The binder covers a mixed surface on its target, the PIN-family toxin component of a toxin-antitoxin system. Helices and neighboring loops present a patch of nonpolar side chains, a group of aspartates and several basic residues. The binder itself is a helical miniprotein of 63 residues.

Target sequence: MTLPAPDLVVIDTNIALDLLVFEDPAWAPLVDALARGALRWLATPAMRGELERVLGYPLIARRMAQRELTIPAVLADFDARVQLVTEVPARAPCVCSDPDDQMFIDLSVAHGAQLFSKDKAVLSMKKRLALRGVVVRSALG

Starting binder sequence: NMTEAERKRAIRSLRNKMKLLAHFYNKLLRKYKATGSMTDAQEIIDEEELWKEYAAELKALLQ

In silico complex, binder last:
Amino acid sequence: MTLPAPDLVVIDTNIALDLLVFEDPAWAPLVDALARGALRWLATPAMRGELERVLGYPLIARRMAQRELTIPAVLADFDARVQLVTEVPARAPCVCSDPDDQMFIDLSVAHGAQLFSKDKAVLSMKKRLALRGVVVRSALG
Amino acid sequence: NMTEAERKRAIRSLRNKMKLLAHFYNKLLRKYKATGSMTDAQEIIDEEELWKEYAAELKALLQ
Repeated sequence: MTLPAPDLVVIDTNIALDLLVFEDPAWAPLVDALARGALRWLATPAMRGELERVLGYPLIARRMAQRELTIPAVLADFDARVQLVTEVPARAPCVCSDPDDQMFIDLSVAHGAQLFSKDKAVLSMKKRLALRGVVVRSALG
Repeated sequence: NMTEAERKRAIRSLRNKMKLLAHFYNKLLRKYKATGSMTDAQEIIDEEELWKEYAAELKALLQ
């Protein structure tokens, strides 16, 4: 962070799973920054709902069973880490070709938050999102 | 006799599951390269089989 960048982050569902279920070490600096309060993870109730639904997918359920995690436990961990934004953000003028990703873009633009995603549809919008104050991040380090 | 709305929801669900699978498949390949473990190799095989299942379901819904 070399400029006064927002200390707010929005994290898409796949990366949230990396953090909460898979404990991918590539994201350890992000986990540490969240724990220290250097970054603040914003999410809406709709994003929580998507996480809950995806936790039931066979691939994810298998990983959760291997780690002896339950859906309520993962959601409790999510709730403990996020700052819940209950106001529905205004629709951003940048429209994503993947409609399931639009809510993450809307929240990021509304708050000037960094958007963590590896989704090709989101990555194709990096320049347009930067013009709206949103830095798209697909990695740390 | 699936309605059009039900078909659209099923297609969207399958595409989301396949996107998720692709995301984690690349991670698993890197993990296997680092560990060489047969557990990771078996997991790669299982994910490849799951992809085949989803792809067949999607093909059936799209006809």

The binder's first helix makes most of the starting contacts, both with the target's nonpolar Phe22, Val54, Tyr57, Leu59 and Ile60 and with its aspartates. The second helix lies against target Leu59 and Arg62. All structures and effects are computed rather than measured, from comparisons of predicted interfaces. Each mutant is made from the running best, initially the starting design, and judged against it. Mutations always refer to the binder.

F24S replaces a first-helix phenylalanine that rests against target Leu17, Phe22, Leu59 and Ile60. If the binder is edited in this way, it is predicted to bind less strongly. The mutant cannot be placed reliably on the target, but a small, polar serine would presumably leave much of this nonpolar patch uncovered.

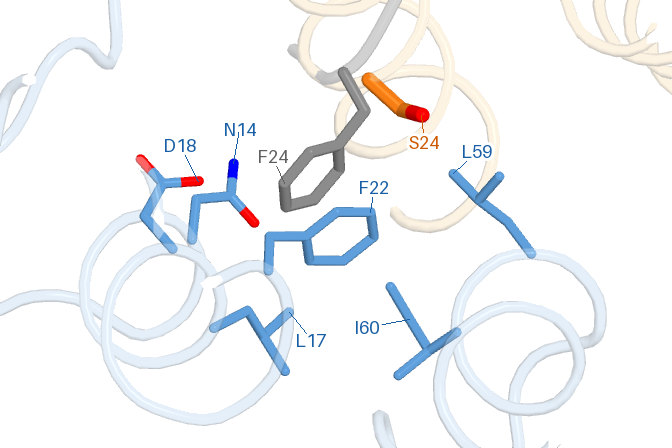
F24S is laid onto the earlier pose near target Leu17, Phe22, Leu59 and Ile60, with the old side chain gray, the new one orange and target residues blue. Throughout, dashed lines are the polar contacts of just the one model drawn; the description keeps to bonds found in a majority of the models.

K19H/F24W enlarges the same ring and also replaces binder Lys19, which forms salt bridges with target Asp98, Asp101 and Asp119. In this mutant, predicted binding is diminished. No dependable pose emerges. A shorter, mostly neutral histidine may serve the aspartates poorly, and tryptophan may be too bulky, but the two effects cannot be separated.

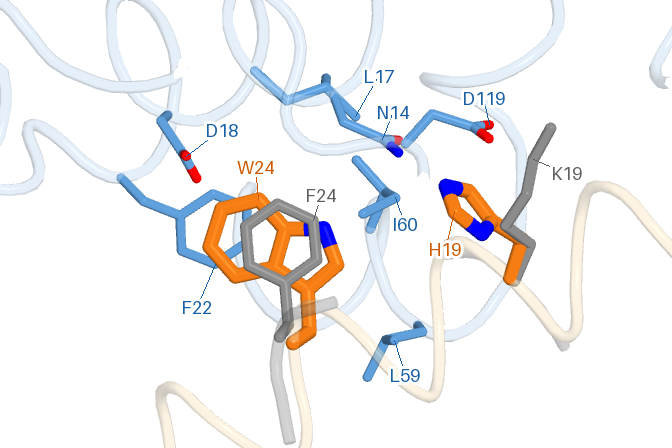
K19H/F24W is shown with target residues including Phe22, Leu59, Ile60 and Asp119.

F24T puts a small, branched side chain where binder Phe24 meets the nonpolar patch. Note that it is expected to weaken the complex. Its placement is uncertain, though threonine's extra methyl group, relative to serine, is probably little compensation for a missing aromatic ring.

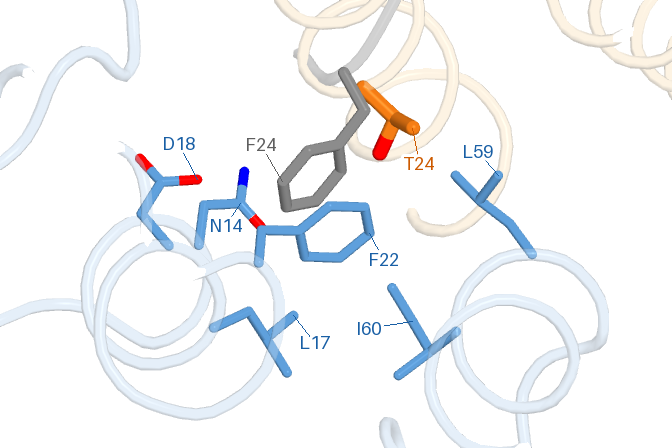
F24T is laid onto the earlier pose beside target Leu17, Phe22, Leu59 and Ile60.

L21D introduces an acid in place of a first-helix leucine that leans on target Leu59. With the running best as reference, predicted affinity is roughly maintained, and the mutation is not kept. The aspartate's contacts cannot be assigned, but tolerance of so different a residue suggests that binder Leu21 contributes little.

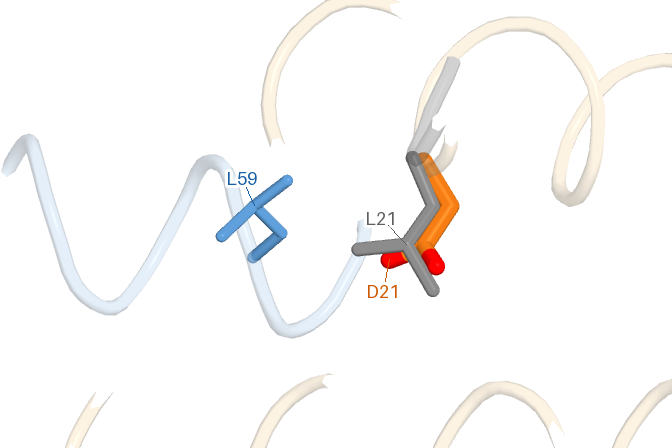
L21D is shown next to target Leu59.

E43W alters the second helix, where Glu43 only grazes target Arg62 and Gln66. In the predictions, this mutant looks like a wash and is set aside. Tryptophan can stack against arginine, but there is no trustworthy pose to show whether it does so here.

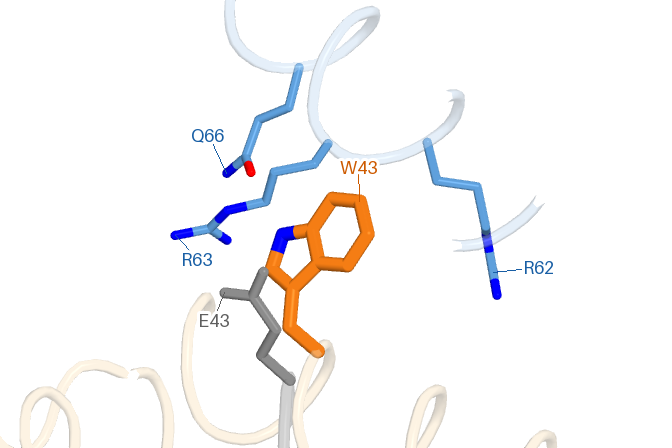
E43W is shown with target Arg62, Arg63 and Gln66.

R12E/L50I reverses the charge of first-helix Arg12, which pairs with target Asp100, and reshapes second-helix Leu50, which brushes target Pro58. If the binder carries both mutations, it is expected to bind less strongly. The bound arrangement is unresolved. Repulsion between the new glutamate and target Asp100 is a plausible cause, although L50I may contribute.

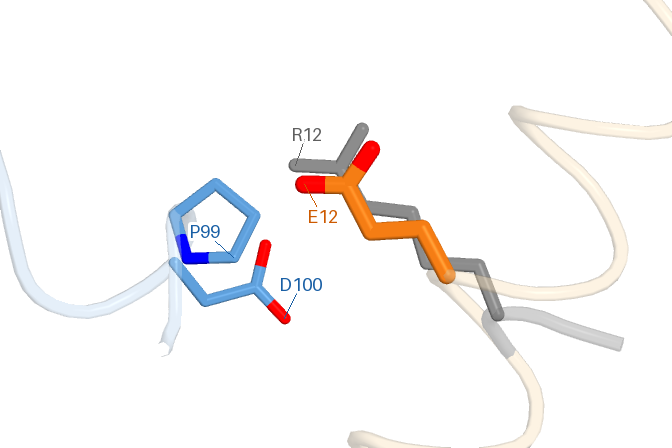
R12E is shown with target Pro99 and Asp100.

F24R offers a long, charged side chain to target Leu17, Phe22, Leu59 and Ile60 in place of the phenylalanine ring. Modelled binding is diminished, and the starting design remains the running best. This mutant also lacks a reliable pose. Taken with serine and threonine, arginine suggests that the site needs nonpolar bulk, for which length alone is no substitute.

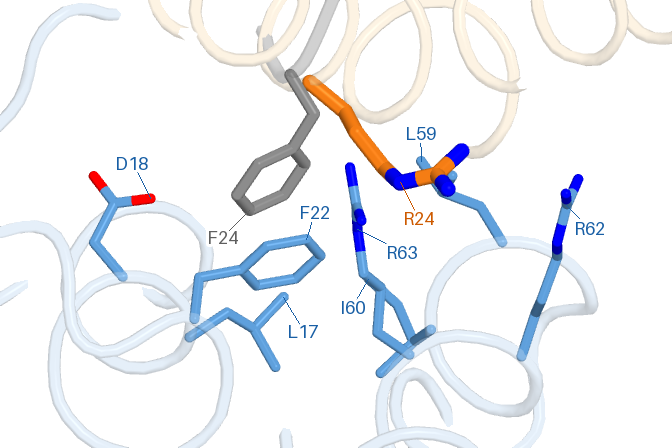
F24R is laid onto the earlier pose among target Phe22, Leu59, Ile60, Arg62 and Arg63.

L20V shortens the first-helix residue that nestles against target Val54, Tyr57 and Ile60. This mutation is expected to strengthen the complex greatly, and the mutant becomes the running best. Val20 keeps the same partners. Nearby, binder Asn16 moves its hydrogen bond from target Asp100 to Tyr57, and binder Lys27 is no longer close to the like charge of target Lys118. The compact, beta-branched valine may let the helix seat more comfortably, although the contacts alone do not explain so large a gain.

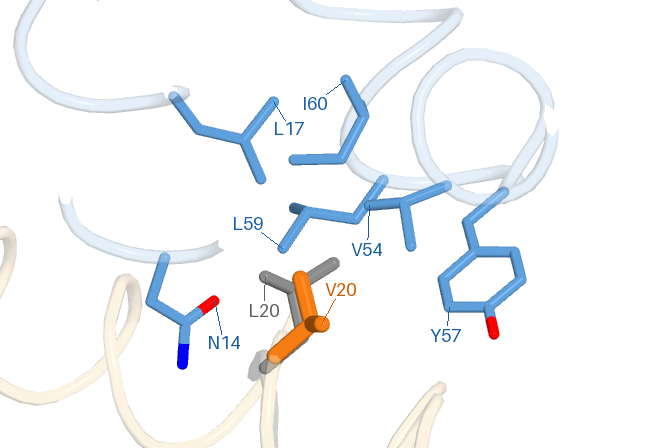
L20V is shown with target residues including Val54, Tyr57 and Ile60.

N16K lengthens and charges the first-helix asparagine that now hydrogen-bonds to target Tyr57. Relative to the running best, computed affinity is essentially maintained, so Asn16 stays. Lysine lies against target Glu50 and Tyr57 and forms a salt bridge with Glu50. The new ion pair may simply repay the loss of the hydrogen bond.

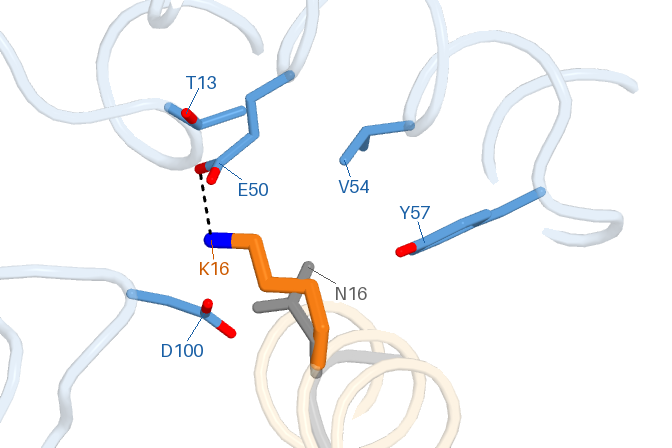
N16K is shown with target Glu50, Val54, Tyr57 and Asp100.

E47A trims a second-helix glutamate that presses on target Leu59. This mutant looks like an improvement in predicted binding, and E47A is carried forward with L20V. The alanine itself hardly reaches Leu59, but other contacts shift. Binder His23 gains a hydrogen bond to the backbone of target Asn14, while binder Phe24 and Lys27 settle against target Arg63 and Phe22, respectively. In exchange, binder Leu21, His23 and Phe24 lose their respective packing against target Leu59, Asp18 and Leu17. Holding a carboxylate against a nonpolar side chain costs it some hydration, so removing this one probably relieves a penalty and lets the interface adjust.

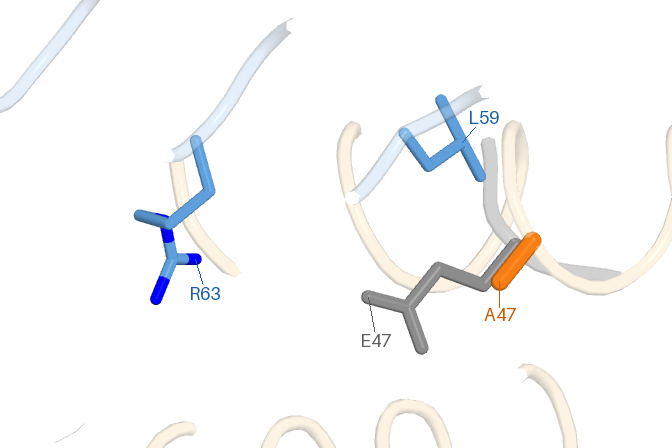
E47A is shown with target Leu59 and Arg63.

N16R substitutes arginine for the asparagine bonded to target Tyr57. If the binder is edited by N16R, it is predicted to bind about as strongly, and the mutation is not adopted. Arginine contacts target Glu50 and Tyr57 and bridges to Glu50 and Asp100, but it also approaches target Arg53. That repulsion, with the cost of ordering a flexible side chain, may cancel the gain. As with lysine, added salt bridges need not improve the prediction.

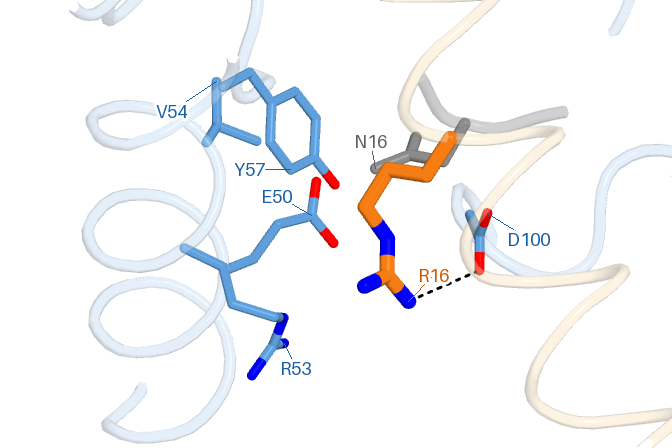
N16R is shown with target Glu50, Arg53, Tyr57 and Asp100.

K19T/H23N changes two polar residues of the first helix. Lys19 pairs with target Asp98, Asp101 and Asp119, while His23 rests on target Asn14 and hydrogen-bonds to its backbone and to Asp18. For this mutant, predicted binding is sharply diminished, and no credible pose is found. The shorter side chains probably cannot sustain this polar network, though neither mutation can be blamed alone.

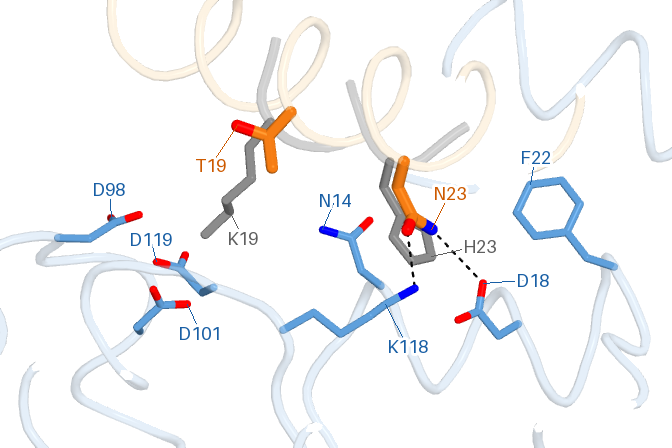
K19T/H23N is shown with target Asn14, Asp18, Asp98, Asp101 and Asp119.

V20I adds a carbon to the valine seated against target Val54, Tyr57 and Ile60. Note that it is expected to leave the complex about as stable as before, so valine is retained. Isoleucine touches the same residues. Because it is as large as leucine yet performs like valine, branching close to the backbone may matter more here than small size.

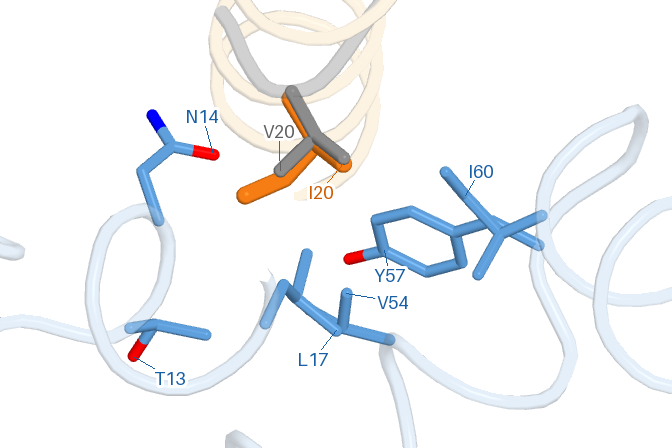
V20I is shown with target residues including Val54, Tyr57 and Ile60.

K17T replaces a first-helix lysine that lies along target Tyr57. Against the running best, predicted affinity decreases steeply. Threonine still touches Tyr57, and binder Leu21 regains target Leu59, but binder Phe24 loses target Ile60 and binder Leu50 loses target Pro58. Lysine's long hydrocarbon stem may support the tyrosine in a way that positions the whole binder. Threonine is also less favorable in a helix, which could add to the loss.

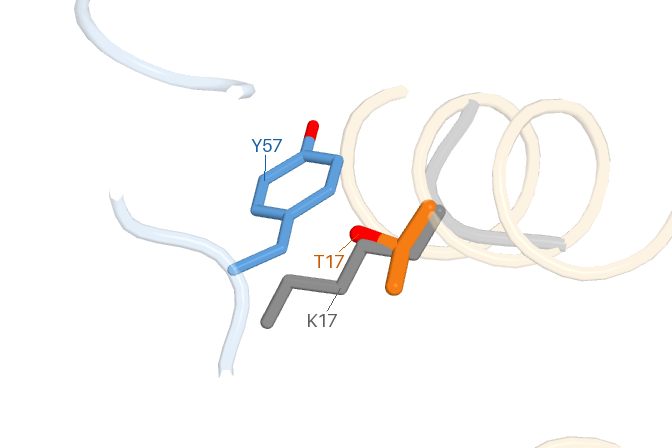
K17T is shown beside target Tyr57.

R12F/Y54E changes both helices. Binder Arg12 lies against target Pro99 and Asp100 and forms a salt bridge with the latter, while binder Tyr54 has only glancing contact with target Pro58. By prediction, this mutant looks like a long step backward. Phe12 preserves the packing but cannot pair with the aspartate, and Glu54 finds no lasting partner. The lost salt bridge is a reasonable suspect, consistent with R12E/L50I, but neither mutant isolates position 12.

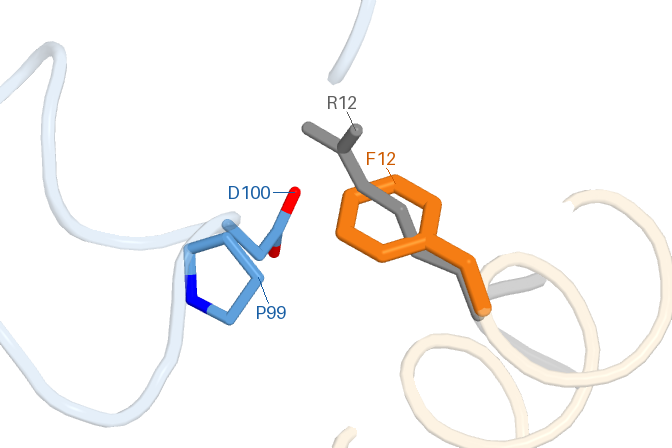
R12F is shown with target Pro99 and Asp100.

K27F/K31E replaces two lysines late in the first helix. Lys27 touches target Phe22 and forms salt bridges with Asp18 and Asp24. Lys31, near target Arg63 in the starting design, now has no persistent contact. If the binder takes both mutations, it is predicted to bind more strongly, and they join L20V and E47A in the running best. Phe27 rests on target Phe22 and Asp24, and Glu31 pairs with target Arg63. Binder Asp40 also bridges to that arginine and binder His23 again packs against target Asp18, although binder Leu50 leaves target Pro58. Aromatic packing and better charge matching apparently outweigh the surrendered salt bridges, with the share of each mutation unknown.

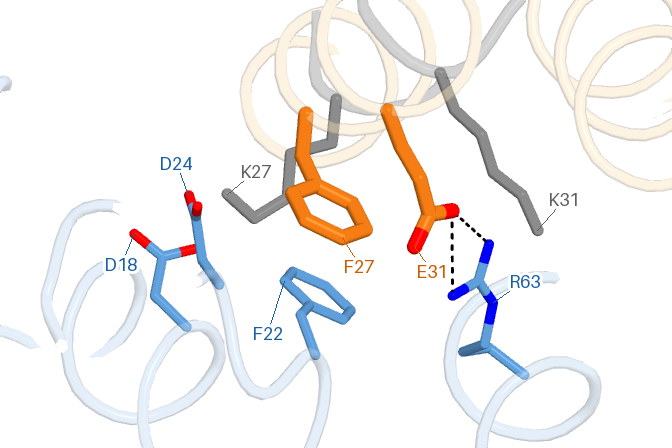
K27F/K31E is shown with target Asp18, Phe22, Asp24 and Arg63.

T39I/E48K alters the second helix, where Thr39 skims target Gln66 and Glu48 has no regular target partner. Computed binding is more or less preserved, and neither mutation is kept. Ile39 remains at the fringe of Gln66 and Lys48 stays unengaged, so both positions are probably too peripheral to matter much.

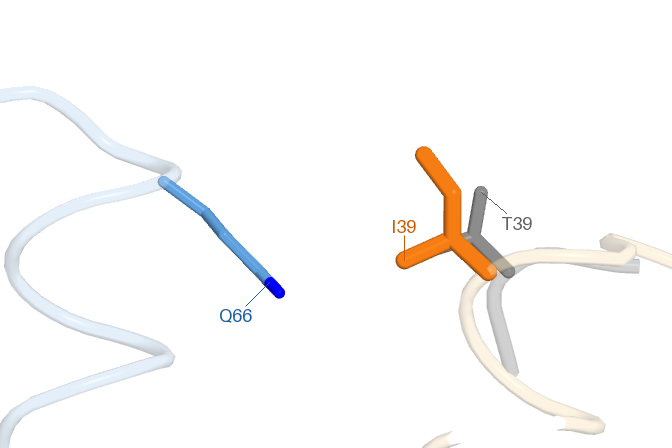
T39I is shown near target Gln66.

F24N/T39L changes the same threonine together with binder Phe24, which now contacts target Phe22, Leu59, Ile60 and Arg63. The pair is expected to weaken the complex. Asn24 retains only Phe22 and Leu59, and Leu39 makes no consistent contact. Binder Leu21, Leu28 and Ala47 close on target Leu59 as binder Leu50 leaves it, and the bridge from binder Asp40 to target Arg63 disappears. Given the single mutants at position 24, loss of the ring is the likelier cause, though T39L is not tested alone.

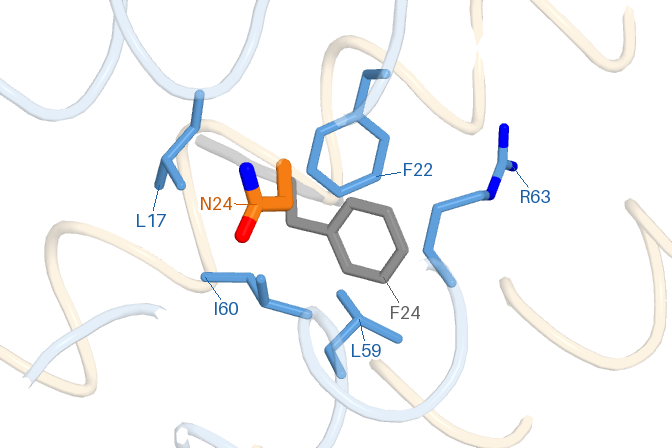
F24N is shown with target Phe22, Leu59, Ile60 and Arg63.

H23F places a nonpolar ring where binder His23 hydrogen-bonds to target Asp18 and the backbone of Asn14. With the running best as reference, modelled affinity decreases, so histidine stays. Phenylalanine spreads over target Asn14, Ile15, Asp18, Phe22 and Lys118 but makes neither hydrogen bond. Broader contact seems not to compensate for covering polar groups without satisfying them.

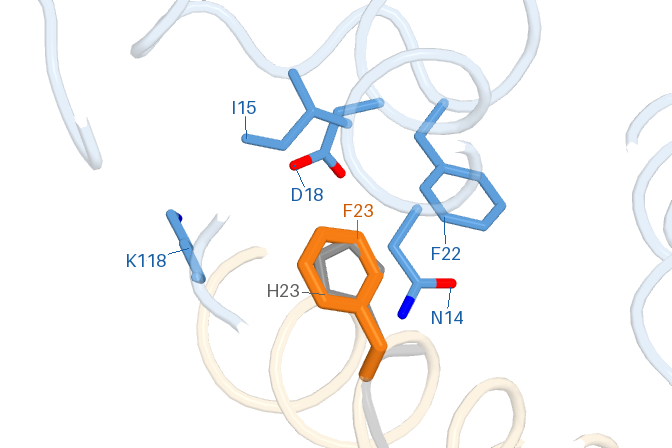
H23F is shown with target Asn14, Ile15, Asp18, Phe22 and Lys118.

The best design of the series is L20V/K27F/K31E/E47A. It is predicted to bind far better than the starting design, and its interface is modelled with confidence.

Final binder sequence: NMTEAERKRAIRSLRNKMKVLAHFYNFLLREYKATGSMTDAQEIIDAEELWKEYAAELKALLQ

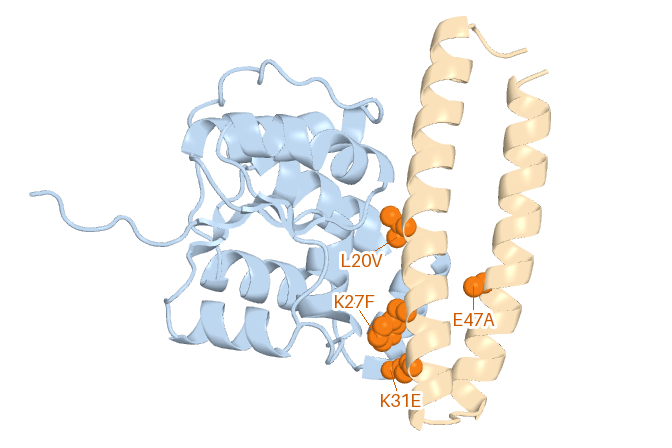
The whole final complex is shown with the target pale blue, the binder pale orange and the side chains changed by L20V/K27F/K31E/E47A as orange spheres.

Against this target, the predictions favor a first helix with a well-fitted nonpolar center. Binder position 20 does best with beta-branched valine or isoleucine against target Val54, Tyr57 and Ile60. Position 24 favors phenylalanine over small or charged polar residues against target Phe22, Leu59 and Ile60, and position 17 strongly favors lysine over threonine beside target Tyr57.

Around that center, they favor matched polar groups: histidine at binder position 23 for target Asn14 and Asp18 and, on the evidence of double mutants only, Arg12 and Lys19 facing the target's aspartates. Binder Phe27 and Glu31 are favored as a pair, the ring meeting target Phe22 and the acid meeting target Arg63. On the second helix, Asp40, Glu43 and Asp46 complement target Arg62 and Arg63 in the final model, while alanine is preferred to glutamate at position 47, beside target Leu59. The changes tried at binder positions 16, 21, 39, 43 and 48 bring no predicted gain. The predictions argue against placing polar side chains at the heart of the nonpolar patch, stripping positive charge from positions 12 and 19, and trading the hydrogen bonds of His23 for more contact area.